# Designing a nanobody against a Bacteroidota four helix bundle protein

The target is a four helix bundle protein from Bacteroidota, possibly a single domain of it.

Target sequence: MFPFEQLEVYKKAYSANQKVYRLLKEKSTIPPFVKNQLGRACLSIMLNIAEGSAKVSARDRKNFFVIARGSAFECSALINFLYDEGEVTDILKVELYSAFDEISRMLFTMIRNLNN

Starting nanobody, numbered sequentially rather than by an antibody scheme: QVQLVESGGGSVQAGGSLRLSCAASGSTSSFRSMGWFRQAPGKEREGVAALLVKDGSTYYADSVKGRFTVSLDNAKNTVYLQMNSLKPEDTALYYCAATDKNRRRGVGPNGYDYWGQGTQVTVSA

Co-folded model of the target and the binder:
């Protein structure tokens, strides 16, 4: 078991990614360019958390967590856009928006703690 | 103006089934989405299941996935919630909700414009 697998922020990112993966697999009316952007952004969250957790220097860890946090913002924006375009239910939108907000808050704390 | 009326609530033992209905006073083809919410005493209202009217896509909260099924009968202007394998934790007041087809963002809580009065579901151990 890799250390990142026990991080709460990683577990939440993985769970959110599963919901996005299912959405993109099942929803045929979302244009491919939007699917690609959301898929990449959501994968970026969990993968940058995983890679950042392996870095020794605080500067390197911070850089990866900053990228992961930015990807959470991107996912939130794309989910809002898809909701406004009628492609997702409000239940899914609320769940994902809440998940990305929580991930962002966890990453903010982790980044701040690395600045010490 | 648009009215949503829930029915089918009641008491059931754990493991049982119930089917909730929500009749709309107007055509459901005018809605963008319809959904079910629930609120247990002392808890916040939570989304249970929803569907998009245009293509029938559905979404379920993790706590009910695999046990509950939402469906829409446009001819009867009615959305249903089939609840199987009920647990005491499912005890709540269940609300039907809908959004107008022409709205990009709802102005009400959770983005829904219209709400029913609710129907009680009680699951005893």

All structures and changes in binding here are predictions from a computational model, not measurements.

## Round 1

Q: How does the binder fare with L51P, in CDR2?

A: It ranks worse, so the starting sequence remains the template, the best design so far. Binder L51 only grazes target T89, and the variant cannot be placed reliably on the target, leaving its contacts uncertain. Proline may distort the backbone that supports CDR2.

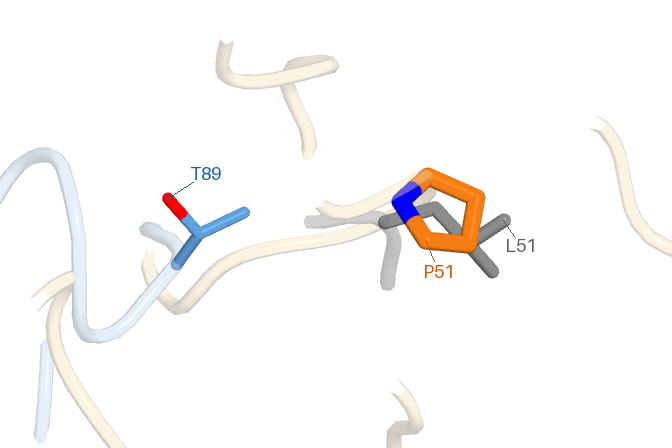
L51P near target T89, with the variant overlaid on the template's pose, the old side chain gray, the new one orange and the target blue. Throughout, dashed lines are the polar contacts of just the one model drawn; the discussion ignores those that don't recur across predictions.

## Round 2

Q: What does Y112P do in CDR3?

A: This mutation ranks far better and enters the template. Binder Y112 hydrogen-bonds to target D90 and rests against it, whereas proline keeps only the packing. Elsewhere, the backbones of binder G106 and G108 gain hydrogen bonds to target D84 and K93 respectively, and binder P109 settles against target Y97. Proline probably shapes the loop to fit, outweighing lost contacts with target Y83 and V88.

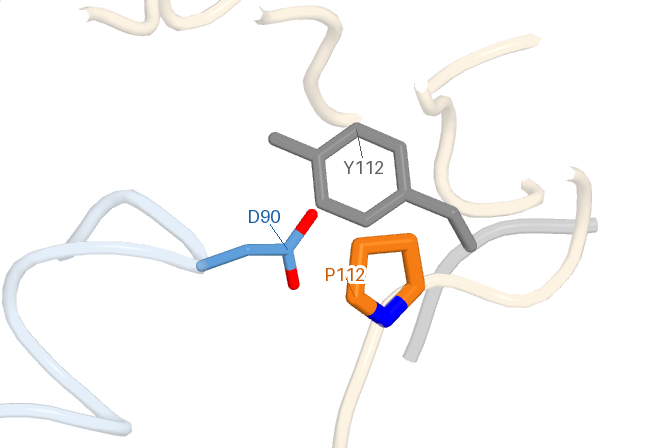
Y112P beside target D90.

## Round 3

Q: What happens when CDR3 takes both R105S and V107G?

A: The pair is predicted to improve binding, and both are kept. Binder R105 hardly reaches target D84 in the template, while serine hydrogen-bonds to target N80 and D84. Binder V107 has no stable contact, but the glycine backbone bonds to target N80. Smaller residues may let the loop approach this helix, though neither mutation can be credited alone.

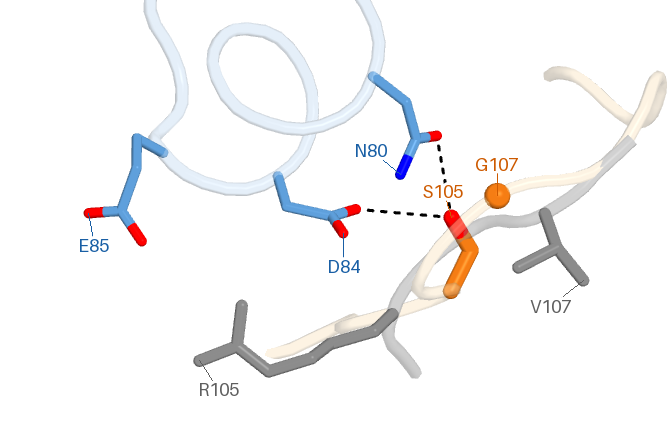
R105S and V107G with target N80, D84 and E85.

## Round 4

Q: How does G108D, also in CDR3, compare with the template?

A: It is inferior by the score and is dropped. Aspartate retains glycine's backbone hydrogen bond to target K93, but binder G106, G107 and N110 lose theirs to target D84, N80 and K93. The loop may need a conformation that glycine adopts more easily.

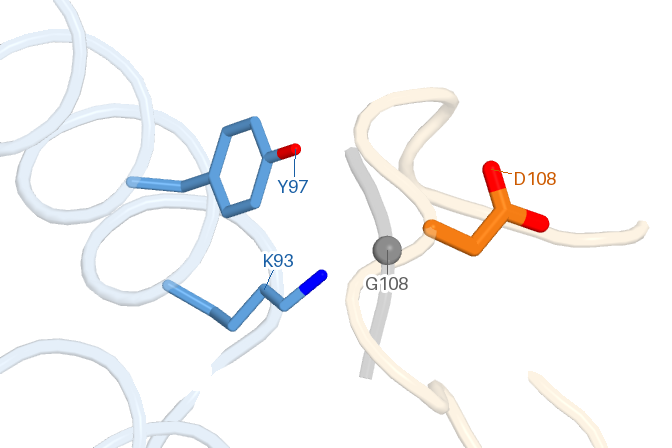
G108D near target K93 and Y97.

## Round 5

Q: What follows from combining S57T in CDR2 with G108R in CDR3?

A: The calculation disfavors the pair, and the template stands. Binder T57 lies against target K27, which serine only brushes. Binder R108 preserves the backbone bond to target K93, yet its neighbors G106 and N110 again lose theirs. Similar losses with opposite charges suggest that giving up glycine is the problem, although S57T may contribute.

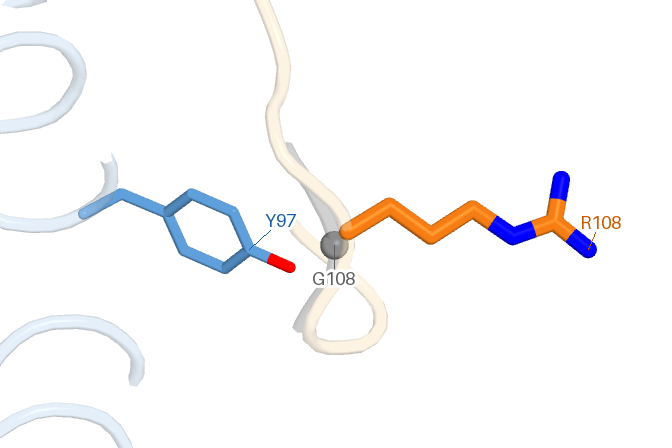
G108R near target Y97.

## Round 6

Q: Where does L52Y, in CDR2, rank?

A: It ranks far worse and is discarded. Binder L52 sits against target E87 and T89, while tyrosine meets target G86 instead. In CDR1, binder R32 loses its contacts with target D84, and binder S33 loses its bond to the backbone of target D90. The larger ring may fit this target loop poorly and displace CDR1.

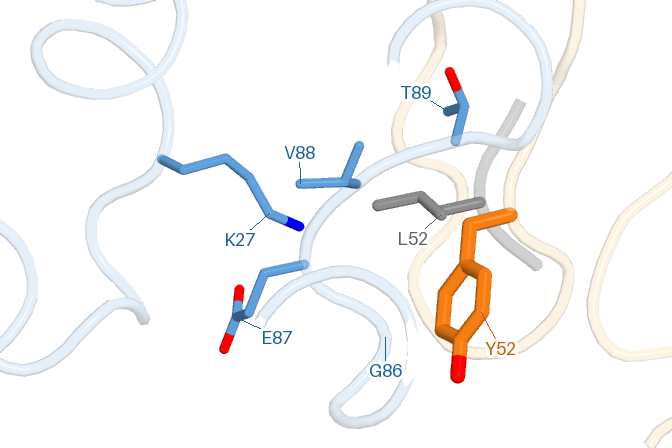
L52Y with target K27 and the loop from G86 to T89.

## Round 7

Q: What is the predicted effect of D55Y in CDR2?

A: It is predicted to impair binding greatly, so the template keeps aspartate. Binder D55 forms a salt bridge with target K27, whereas the uncharged tyrosine finds no lasting partner. Hydrogen bonds from binder S33 to target D90 and from binder G106 to target D84 also disappear. The charge pair plausibly anchors the surrounding interface.

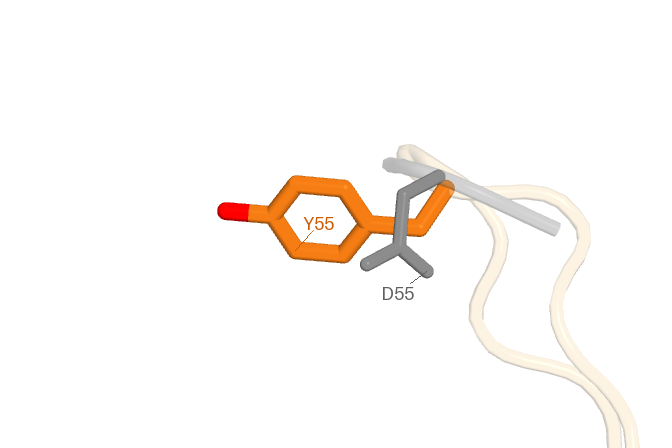
D55Y, with the template overlaid on the new pose and no target residue near enough to draw.

## Round 8

Q: How does the design respond to P112L in CDR3?

A: Leucine is inferior by the score, and proline stays. Both rest against target D90, but with leucine, binder S105 loses its side-chain bonds to target N80 and D84, and binder G106 loses its backbone bond. New CDR2 contacts do not make up the difference. This supports the idea that proline works through loop shape.

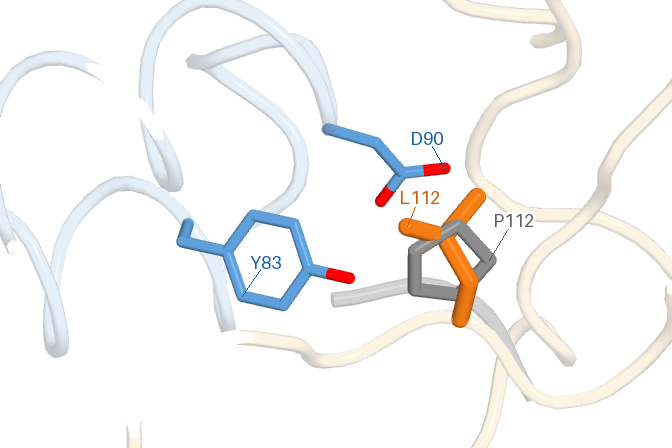
P112L beside target Y83 and D90.

## Round 9

Q: What if L52Y in CDR2 comes together with G108K in CDR3?

A: The combination is strongly disfavored, and neither mutation is kept. Binder Y52 trades leucine's packing against target E87 and T89 for packing and a hydrogen bond at target G86. Binder K108 loses glycine's bond to target K93. Since L52Y alone already ranks far worse, lysine's share is unclear.

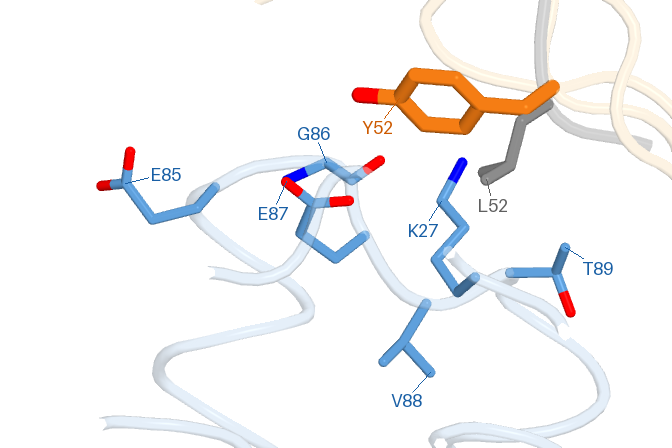
L52Y with target K27 and residues E85 to T89.

## Round 10

Q: And if L52N accompanies G108K instead?

A: This pair also ranks far worse than the template and is set aside. Binder N52 bonds to the backbone of target G86 but gives up leucine's packing, while binder K108 has no stable partner. Every replacement at binder position 52 loses contact with target E87 and T89, suggesting that leucine's fit matters, although L52N is not tested alone.

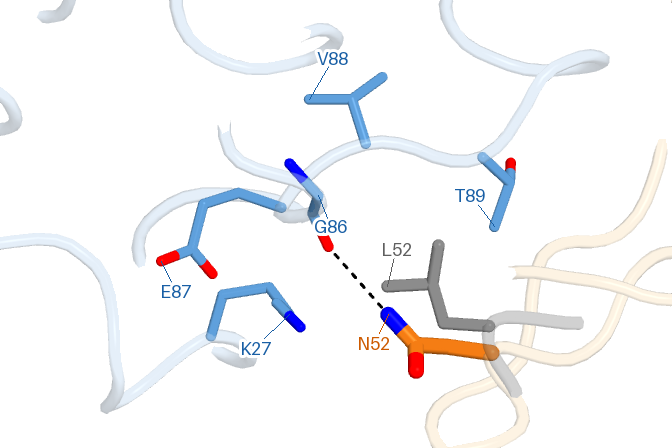
L52N with target K27 and the loop from G86 to T89.

## Round 11

Q: How does R32H, in CDR1, fare?

A: It is predicted to impair binding, so arginine remains. Binder R32 hydrogen-bonds to the backbones of target Y83 and D84 and lies against target D84 and G86. Histidine touches target Y83 and G86 without those bonds, and binder R104 stops packing against target D84. Histidine's shorter reach or rigid ring may be responsible.

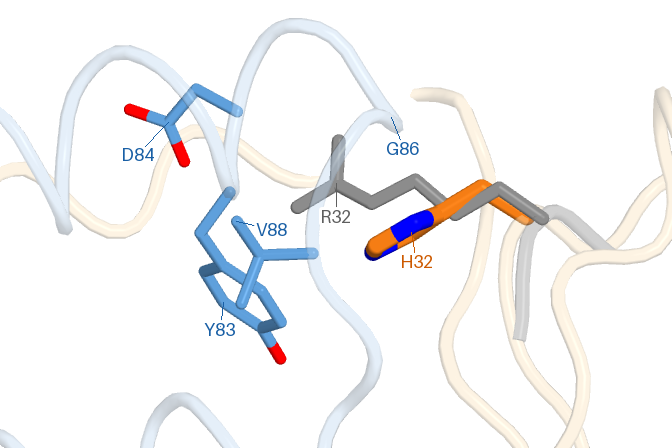
R32H among target Y83, D84, G86 and V88.

## Round 12

Q: What does the calculation make of S33I in CDR1?

A: It disfavors the mutation, leaving the template unchanged. Binder S33 hydrogen-bonds to the side chain and backbone of target D90. Isoleucine has no hydroxyl and instead presses against target Y83, T89 and D90, while binder R32 and G106 lose contacts with target D84. A small polar group seems to suit this spot better than nonpolar bulk.

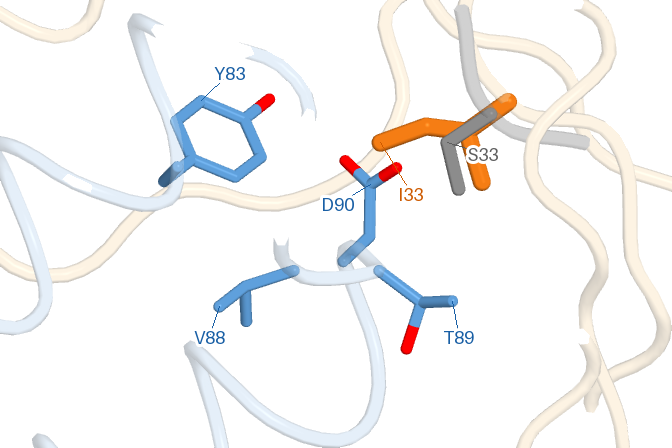
S33I with target Y83, V88, T89 and D90.

## Round 13

Q: What comes of making G106N and P112H together in CDR3?

A: The variant ranks worse and is not carried forward. Binder N106 loses glycine's backbone bond to target D84. Binder H112 still meets target D90, as proline does, but binder S105 loses its bond to target N80. Either mutation could alter the loop's shape, and their effects cannot be separated.

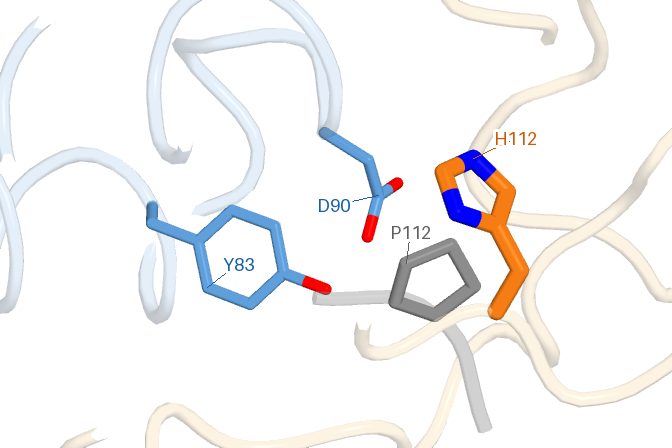
P112H beside target Y83 and D90.

## Round 14

Q: How does A50D, in CDR2, compare with the template?

A: It is superior by the score and becomes the new template. Aspartate keeps alanine's packing against target T89 and I91, and adds hydrogen bonds to target T89 and the backbones of target D90 and I91. A carboxylate can accept bonds from exposed backbone amides where a helix begins, as one does here. That gain appears to outweigh the nearby negative charge of target D90 and some lost CDR1 contacts.

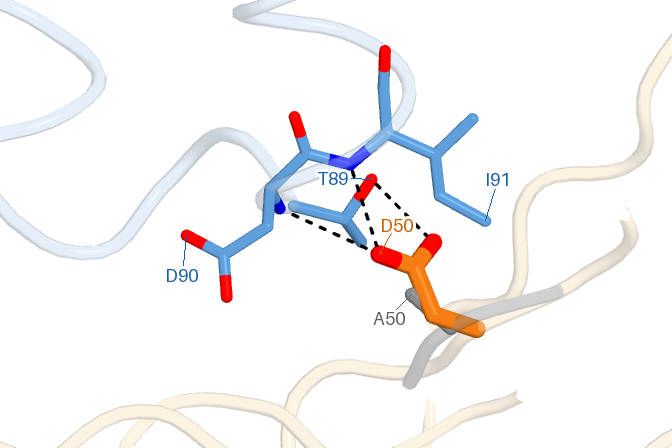
A50D with target T89, D90 and I91.

## Round 15

Q: What results from R32N in CDR1 together with S57G in CDR2?

A: The pair ranks about level with the template, which is retained. Binder N32 loses arginine's bond to the backbone of target Y83 and only skims the surface. Binder G57, like serine, makes only glancing contact. New interactions may compensate, including a salt bridge from binder K54 to target E87, but neither mutation's own effect is known.

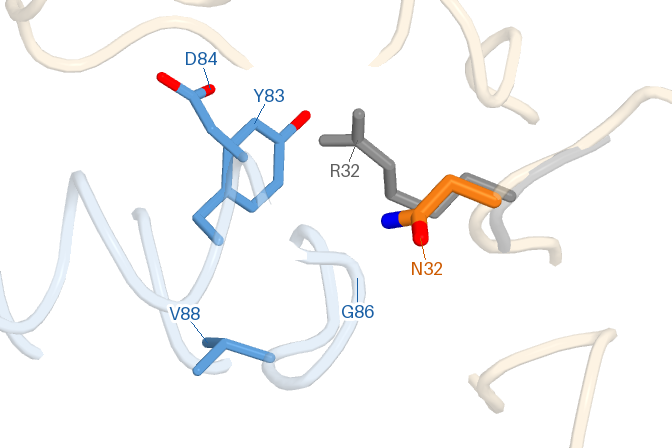
R32N among target Y83, D84, G86 and V88.

## The final design and what the target wants

The best design comes from round 14. It carries A50D, R105S, V107G and Y112P, ranks far better than the start, and has a confidently predicted interface.

Final sequence: QVQLVESGGGSVQAGGSLRLSCAASGSTSSFRSMGWFRQAPGKEREGVADLLVKDGSTYYADSVKGRFTVSLDNAKNTVYLQMNSLKPEDTALYYCAATDKNRRSGGGPNGPDYWGQGTQVTVSA

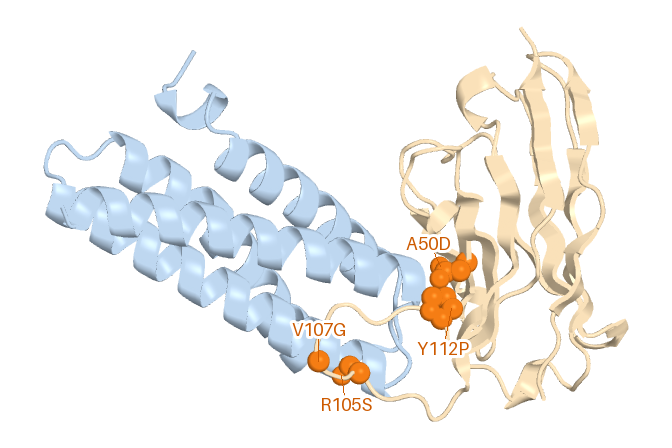
The whole final complex, with the target pale blue, the binder pale orange and the side chains that differ from the start as orange spheres.

Around the target stretch from E87 to I91, the predictions favor compact side chains: aspartate at binder position 50 to bond to the start of the helix, leucine at 52 to pack against the loop, and serine at 33 to bond to target D90. They also favor an acidic residue at binder position 55, facing target K27. Binder F37 and Y59 cover target I91, and binder D62 and R104 pair with target R22 and D84, though no round tests these positions.

In CDR3, the predictions favor proline at 112, glycine at 108, and the combination of serine at 105 with glycine at 107, which seem to fit the loop against target N80, D84, K93 and Y97. Arginine at binder position 32 is preferred over histidine, but asparagine is tolerated alongside S57G.

The calculation argues against bulky replacements at binder positions 33, 52 and 55, charged side chains at 108, and giving up proline at 112. It repeatedly disfavors variants that gain a local contact while losing hydrogen bonds elsewhere in the binding loops.